# Exploring a minibinder against a cyanobacterial DUF3598 domain-containing protein

Target sequence: MLTHQRKPVCLSLISTDLPVWSVVETAATLYQKDSDRFHLLLTAPHQKNSDNPSSRSQNELYPNCNIPTPGSPRILWLEISPYRVTMTMQGNTQLSYRHFWEQGVYGVSRYWLPSESFQPHEPIRLRNFTRNLSLSGHPLPENLRVEYELWSGELQLGSYILNLEIKH

Starting binder, 66 residues: SALRGLAYLLLLIFSILNDYDKEEMKKIVEKFEKDPAVQKKKEKFAKNADGSIFKRVMDYFDRLLN

Modelled complex:
């Protein structure tokens, strides 16, 4: 059964040891795939700085045939279950990423820098470690909390708490 | 420098939920470079960072912001 109603959500990221804090409050579409598997679709709030005239967009355009299509909102897609979370951000001119979190497991956080050239595009890979993953709410999810670390080689790039609240 | 590379990596992580224009990114990078918690990680980063990731991140953000 799929749910197509837009719901208020609050998605936040904080670091417990670095000066990183970010929050977005928006409406999202929740899809139920199974009794305990859900997809959540949000549009990321980048439009505030790009509602200006085309002159700003022209200054950000790549030369040659690599002209992106600015103005399309970035789409954030979460695949949520009690054991695993995948979070994907896709955009045509901005950073794209995909995080995989599984309780007690080292996973991979992938970042695609916007391509400006004709070179092959491989993601930057950072390891993550999921300290805790919890999903609550019945029959639909109400809160997701992911506590994780990011690593580049042997260097820990901080500890983070991703929190999602969905209001029904 | 190693501090700048670390600040760029943190900017990458910081951009998970929100987009920033170039002036905002510059301010965030400067804030990271001045933060004591970030500075404490500078020597470990210089010693332990993946050189290919460091170069790619440095090349991208130096081009974007300068």
């Amino acid at each position: 059964m799929l749910t197509h109603q837009r719901k208020p959500v609050c998605l936040s990221l904080i670091s417990t040891d670095l000066p990183v804090w970010s929050v977005v409050e928006t409406a999202a579409t929740l899809y139920q795939k199974d009794s305990d598997r859900f997809h959540l679709l949000l549009t990321a709030p980048h439009q505030k700085n790009s509602d200006n005239p085309s002159s700003r967009s022209q200054n950000e355009l790549y030369p040659n045939c690599n002209i992106p299509t600015p103005g399309s909102p970035r789409i954030l897609w979460l695949e949520i279950s009690p054991y695993r979370v995948t979070m994907t951000m896709q955009g045509n001119t901005q950073l794209s990423y995909r995080h995989f979190w599984e309780q007690g497991v080292y996973g991979v956080s992938r970042y695609w820098l916007p391509s400006e050239s004709f070179q092959p595009h491989e993601p930057i890979r950072l390891r993550n470690f999921t300290r805790n993953l919890s999903l609550s709410g019945h029959p639909l999810p109400e809160n997701l909390r992911v506590e994780y670390e990011l690593w580049s080689g042997e260097l820990q790039l901080g500890s983070y708490i991703l929190n999602l609240e969905i209001k029904h | 420098s190693a501090l700048r590379g670390l600040a760029y990596l943190l900017l990458l992580i910081f951009s998970i939920l929100n987009d920033y224009d170039k002036e905002e990114m510059k301010k965030i990078v400067e804030k990271f470079e001045k933060d004591p918690a970030v500075q404490k990680k500078k020597e470990k980063f210089a010693k332990n960072a993946d050189g290919s990731i460091f170069k790619r991140v440095m090349d991208y953000f130096d081009r974007l912001l300068n």

The site is a largely hydrophobic surface of target strands edged by loops. The binder's first helix and the following loop lie across the strands, its middle helices meet target P19, V20 and L155, and its fourth helix reaches target L113, P114 and E116. All structures and binding effects here are computed rather than measured, and may be mistaken.

Each variant is built on the current lead and compared with it. Mutation positions always refer to the binder.

## Y to F at position 60

Does this fourth-helix ring need its hydroxyl?

Prediction: Binding is expected to stay about the same. Both rings rest on target L113 and P114, suggesting that the hydroxyl adds little. The starting design remains the current lead.

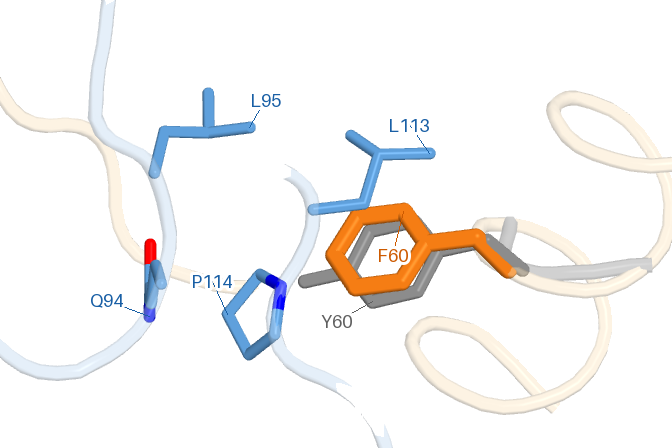
Y to F at position 60 near target L113 and P114, with the old side chain gray, the new one orange and target residues blue. Only one of the repeated predictions is pictured each time, with dashes for its possible hydrogen bonds; the description keeps to bonds found in a majority of the models.

## L to F at position 12, V to A at 38, R to P at 56

What follows from changing the first, third and fourth helices together?

Prediction: The variant is less likely to bind, by the model, and is dropped. Binder F12 adds target L113 to its contacts, but A38 leaves target P19 and P56 loses the hydrogen bond to target E122's backbone. The binder shifts, taking its I13 off target L150, L157 and Y160. Proline may strain the helix, though no mutation is tested alone.

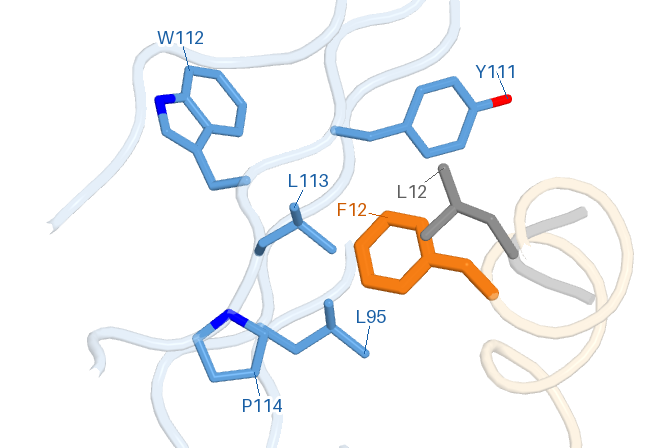
L to F at position 12, with target L95, Y111 and L113.

## D to T at position 21

Does this loop's negative charge matter?

Prediction: No real change in binding is expected, and the current lead stays. Binder D21 only grazes target N49, and threonine finds no lasting partner, so the position seems peripheral.

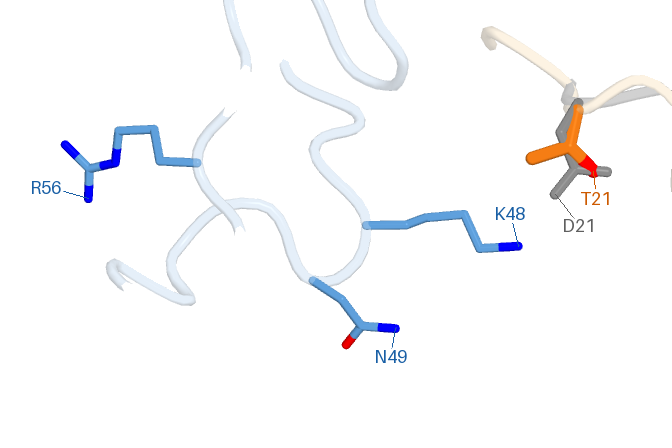
D to T at position 21, with target K48 and N49.

## E to Q at position 24

What does an amide in place of an acid do in the second helix?

Prediction: The variant is about as likely to bind, by the model, and is not kept. It trades a glancing contact with target N49 for one with N66, so there is probably little at stake.

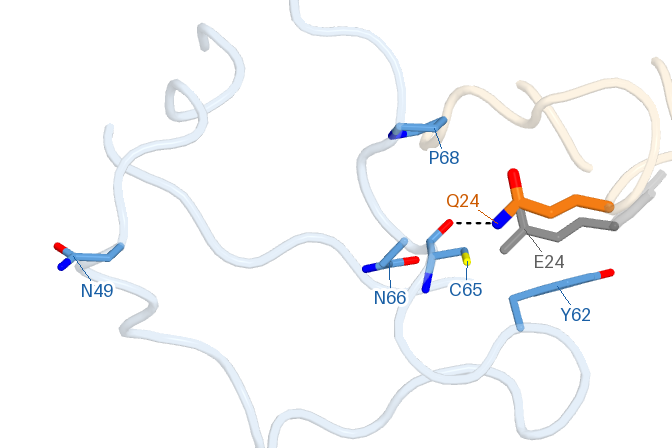
E to Q at position 24, with target N49 and N66.

## N to Y at position 18

How does an aromatic ring fare in the loop after the first helix?

Prediction: It is expected neither to help nor to hurt. Binder N18 hydrogen-bonds to target S22, whereas tyrosine lies against target S22, V23, V24 and P45 and bonds to V23's backbone. The added contacts bring no evident benefit, and asparagine stays.

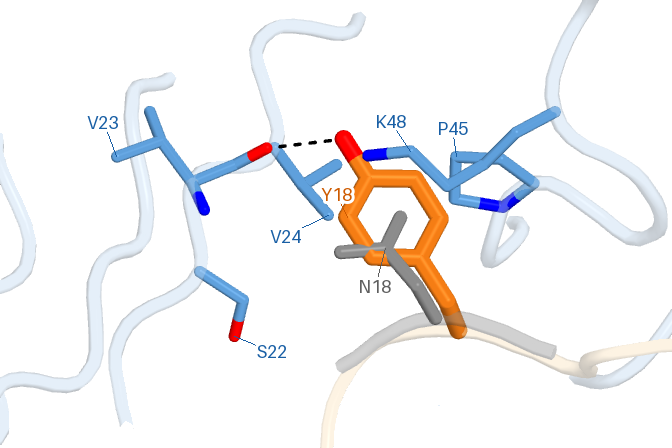
N to Y at position 18, with target S22, V23, V24 and P45.

## L to S at position 12, D to Y at 21, V to I at 38

What happens with a small polar residue in the first helix and larger ones elsewhere?

Prediction: The combination is expected to hurt and is set aside. Serine only brushes target L95 and Y111, which leucine covers. Binder Y21 gains target H46, while I38 leaves target P19 and skims L18. Lost hydrophobic contact at 12 is a plausible cause, but it is not isolated.

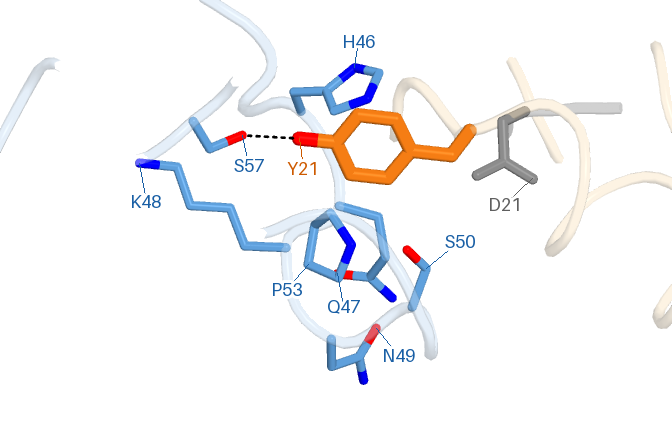
D to Y at position 21, with target H46 and N49.

## I to F at position 16, K to R at 41, Y to F at 60

How do these swaps between related side chains add up?

Prediction: The modelled chance of binding hardly moves, so the current lead stands. Binder F16 keeps target L13, M87 and Y97 but loses H99. Binder R41 exchanges a hydrogen bond to target Q156's backbone for a salt bridge with D17, and F60 sits as tyrosine does. Gains and losses may cancel.

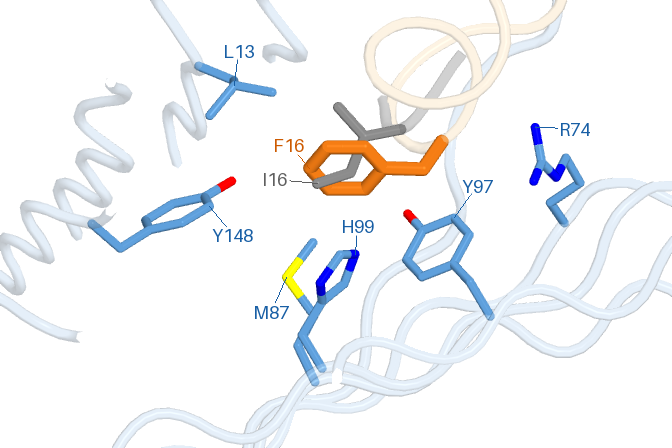
I to F at position 16, with target L13, M87, Y97 and H99.

## L to I at position 9, L to V at 12, Y to R at 60

What comes of two beta-branched residues in the first helix and a charge in the fourth?

Prediction: This variant is far less likely to bind, by the model, and is discarded. The original residues cover target L157, L95, Y111, L113 and P114; the variant has no reliable placement to compare. Disturbing several hydrophobic contacts at once may be too much.

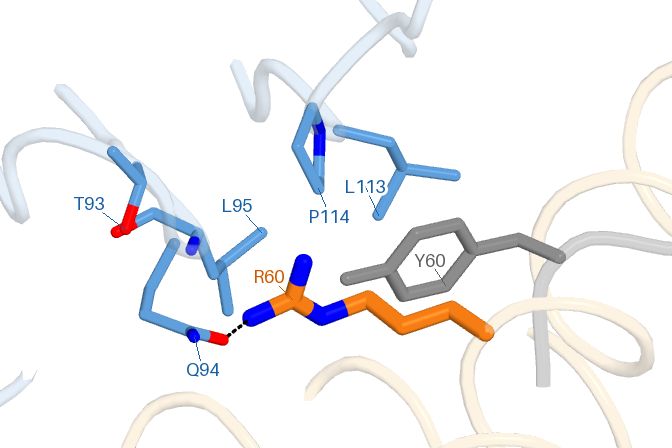
Y to R at position 60, with target L113 and P114.

## L to I at position 12, I to L at 13, A to L at 49

What if two first-helix neighbors trade side chains and a loop alanine grows?

Prediction: These mutations are expected to help, and all three enter the current lead. Binder I12 reaches target L113 as well as L95 and Y111. Binder L13 keeps target L150 and L157, trading Y160 for Y111. Binder L49 meets target L155, where alanine has no stable contact.

The binder also shifts: its I16 moves from target M87, Y97 and H99 toward L11 and S12, and its L10 settles on target L18. A closer hydrophobic fit may explain the gain, but the credit belongs to the set.

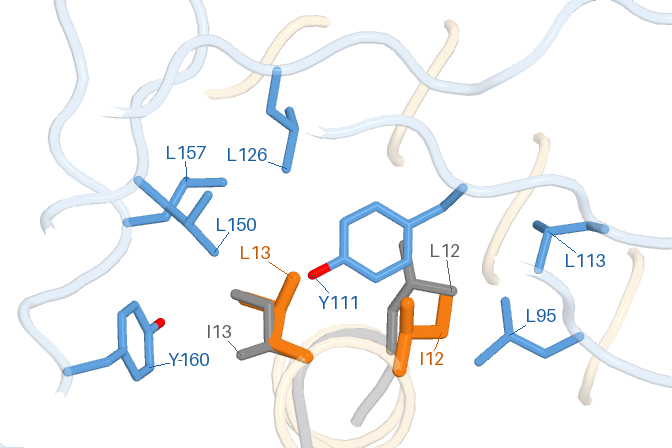
I to L at position 13 and L to I at 12, with target L95, Y111, L113, L150 and L157.

## L to R at position 10

Can this first-helix position take a charge?

Prediction: Arginine makes the design less likely to bind, by the model. Leucine sits against target L18, which arginine scarcely reaches. A nonpolar partner seems to suit that residue, and leucine stays.

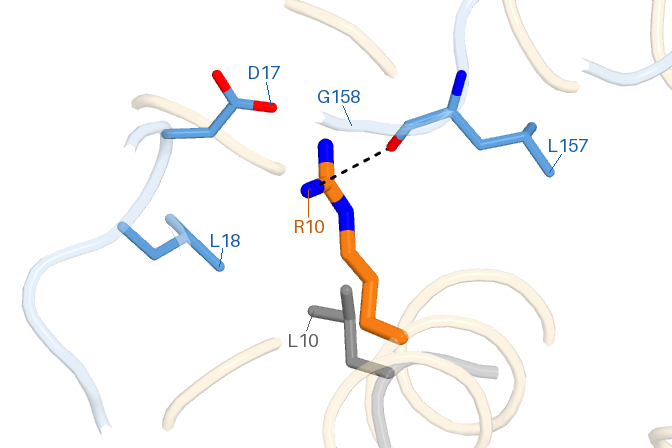
L to R at position 10, with target D17 and L18.

## L to E at position 49

How does an acid fare in the loop before the fourth helix?

Prediction: Glutamate is expected to hurt, so leucine is retained. The contact with target L155 disappears and the binder shifts, also pulling its N48 off L155 and breaking its R63 hydrogen bond to target P114's backbone. Leucine may anchor this edge in a way a charged group cannot.

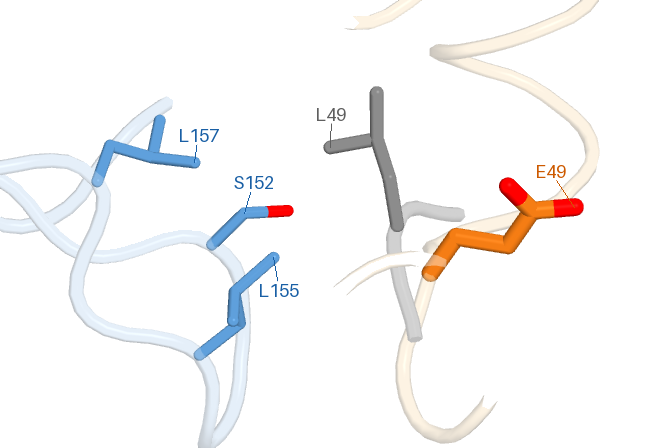
L to E at position 49, with target S152, L155 and L157.

## D to E at position 19

Does a longer acid in this loop make a difference?

Prediction: Expected binding is essentially unchanged, as is the current lead. Aspartate now only skims target R74, while the glutamate variant makes a backbone hydrogen bond with target K48. Side-chain length seems unimportant here.

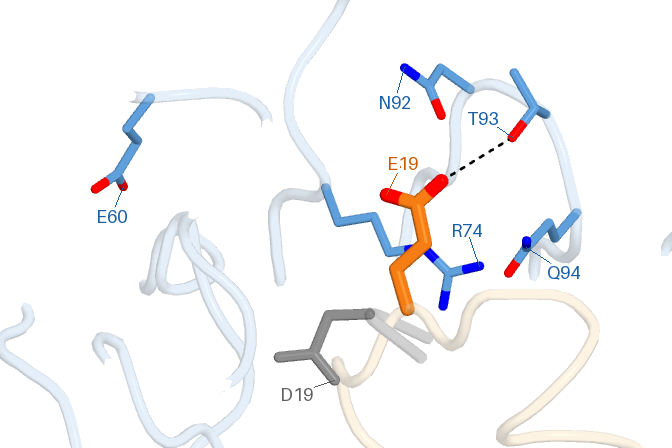
D to E at position 19, with target R74 and Q94.

## L to Q at position 17

What does a polar residue do at this loop position?

Prediction: The model finds the variant about equally likely to bind, and it is not adopted. Glutamine keeps target V24 and L76 but loses the backbone hydrogen bond to target R74. Binder D19 gains a salt bridge with R74, perhaps compensating.

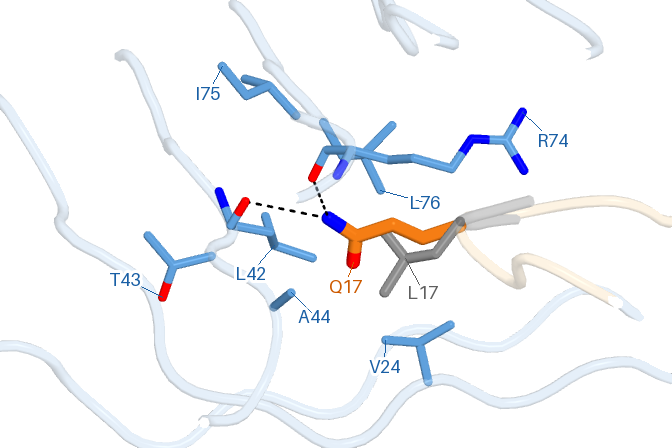
L to Q at position 17, with target V24, R74 and L76.

## L to A at position 9, L to H at 13, L to M at 49

What is the effect of replacing these three leucines?

Prediction: The set is expected to hurt greatly and is left behind. Binder A9 loses a faint contact with target L157, and M49 leaves target L155, just grazing S152. Binder H13 hydrogen-bonds to target Y111 and Y148 but gives up L157, and the binder shifts. Burying polar histidine may be costly, though the other mutations could contribute.

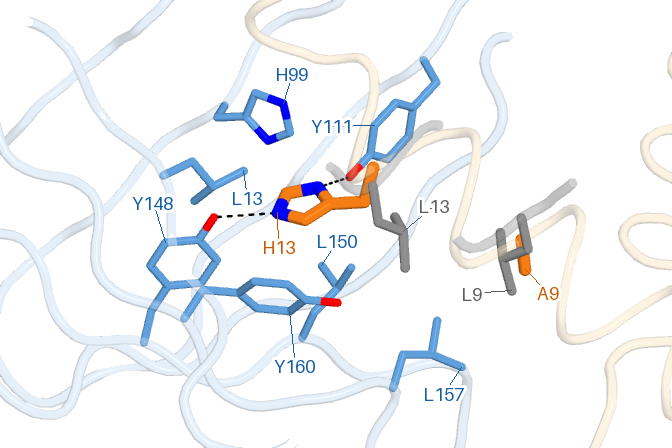
L to H at position 13 and L to A at 9, with target Y111, Y148, L150 and L157.

## D to N at position 19, K to R at 41, R to Y at 56

What happens when two charges go and another changes shape?

Prediction: Binding becomes less likely, by the model, so the current lead holds. Binder N19 remains marginal, and R41 keeps lysine's salt bridge with target D17. Binder Y56 bonds to the backbone of target L113 instead of E122 and lies against L113 and I124, while binder R63 loses its bond to target P114. These contacts do not clearly explain the decline.

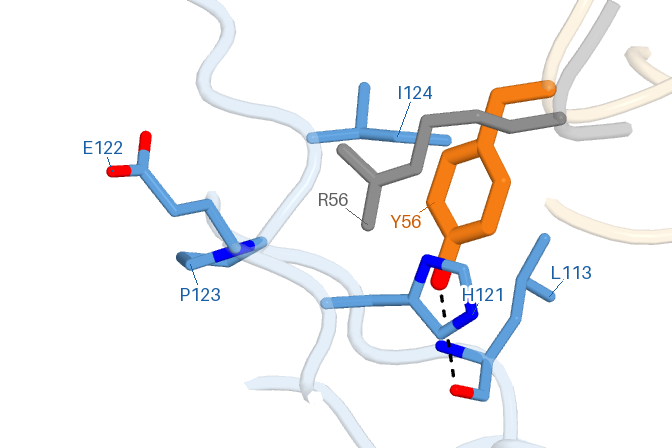
R to Y at position 56, with target L113, E122 and I124.

## D to P at position 35

How does proline fare between the second and third helices?

Prediction: It is expected to hurt severely, and aspartate stays. Binder D35 rests on target P19, but with proline the model finds no dependable binding arrangement. Its rigid backbone may distort the turn that positions both helices.

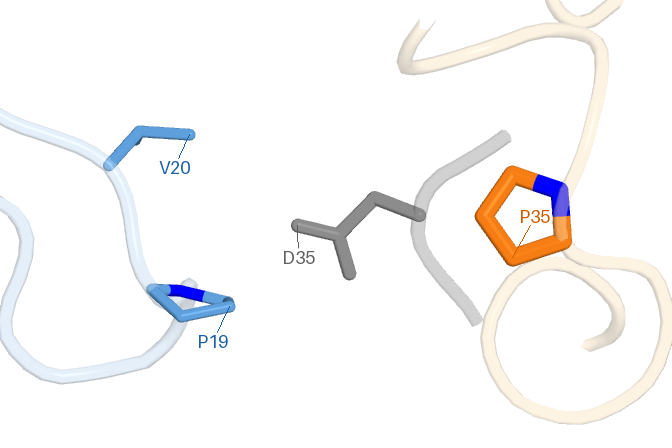
D to P at position 35, laid onto the earlier design's pose, with target P19 and V20.

## I to L at position 12, F to R at 32, Y to L at 60

What follows when position 12 reverts and two aromatic rings are replaced?

Prediction: The variant is much less likely to bind, by the model, and goes no further. Its position on the target is too uncertain to read contacts. In the current lead, binder I12 touches target L95, Y111 and L113, F32 covers target V20, and Y60 covers target L113 and P114. Losing the rings could harm packing or folding, but the causes cannot be separated.

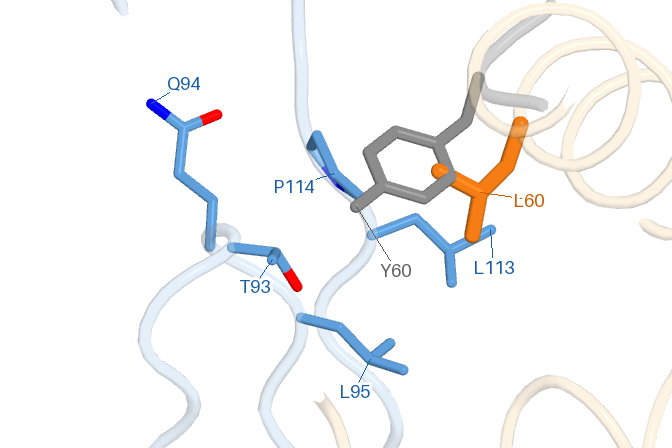
Y to L at position 60, with target L113 and P114.

## F to M at position 14

What does a flexible side chain do in place of this first-helix ring?

Prediction: Methionine is expected to help and joins the current lead. It keeps phenylalanine's contact with target V20 and backbone hydrogen bond to S22, and adds target L13, I14, W21 and Y160. Its flexible chain probably follows this hydrophobic surface better than a rigid ring.

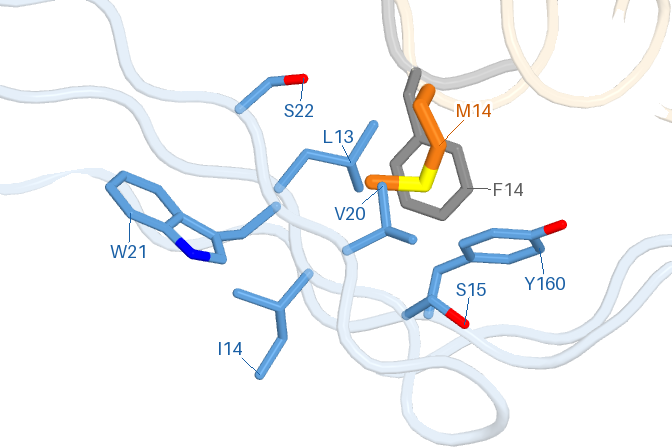
F to M at position 14, with target L13, I14, V20, W21 and Y160.

## The resulting design

The best design overall carries L to I at position 12, I to L at 13, F to M at 14 and A to L at 49. By the model, it is far more likely to bind than the start, with a confidently predicted interface.

Final sequence: SALRGLAYLLLILMSILNDYDKEEMKKIVEKFEKDPAVQKKKEKFAKNLDGSIFKRVMDYFDRLLN

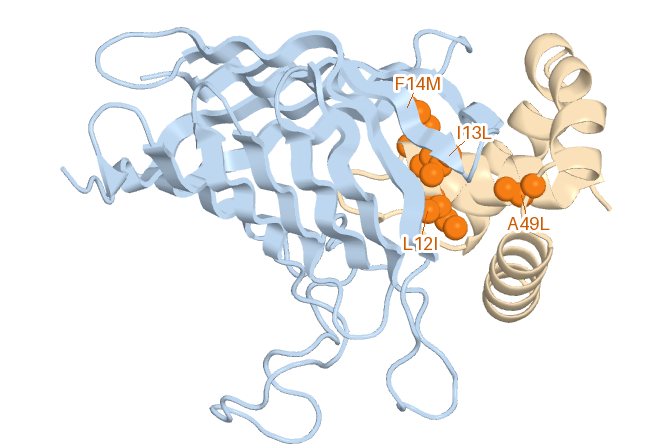
The whole final complex, with the target pale blue, the binder pale orange and side chains differing from the start as orange spheres.

## What this target wants from a binder

The predictions favor a hydrophobic first helix: binder L10 on target L18, I12 on target L95, Y111 and L113, L13 on target Y111, L150 and L157, and flexible M14 by target V20 and W21. Binder I16 extends this surface along the strands, and L49 covers target L155.

Around that center, the favored design keeps F32 on target V20 and a ring at 60 on target L113 and P114. Binder K41 and R63 form salt bridges with target D17 and E116, and R56 bonds to target E122's backbone. Positions 17, 18, 19, 21 and 24 tolerate the single mutations tried, without predicted gain.

The predictions argue against arginine at 10, glutamate at 49 and proline at 35. Polar residues at 12 or 13, proline at 56 and loss of the rings at 32 or 60 also warrant caution, although those appear only in combinations.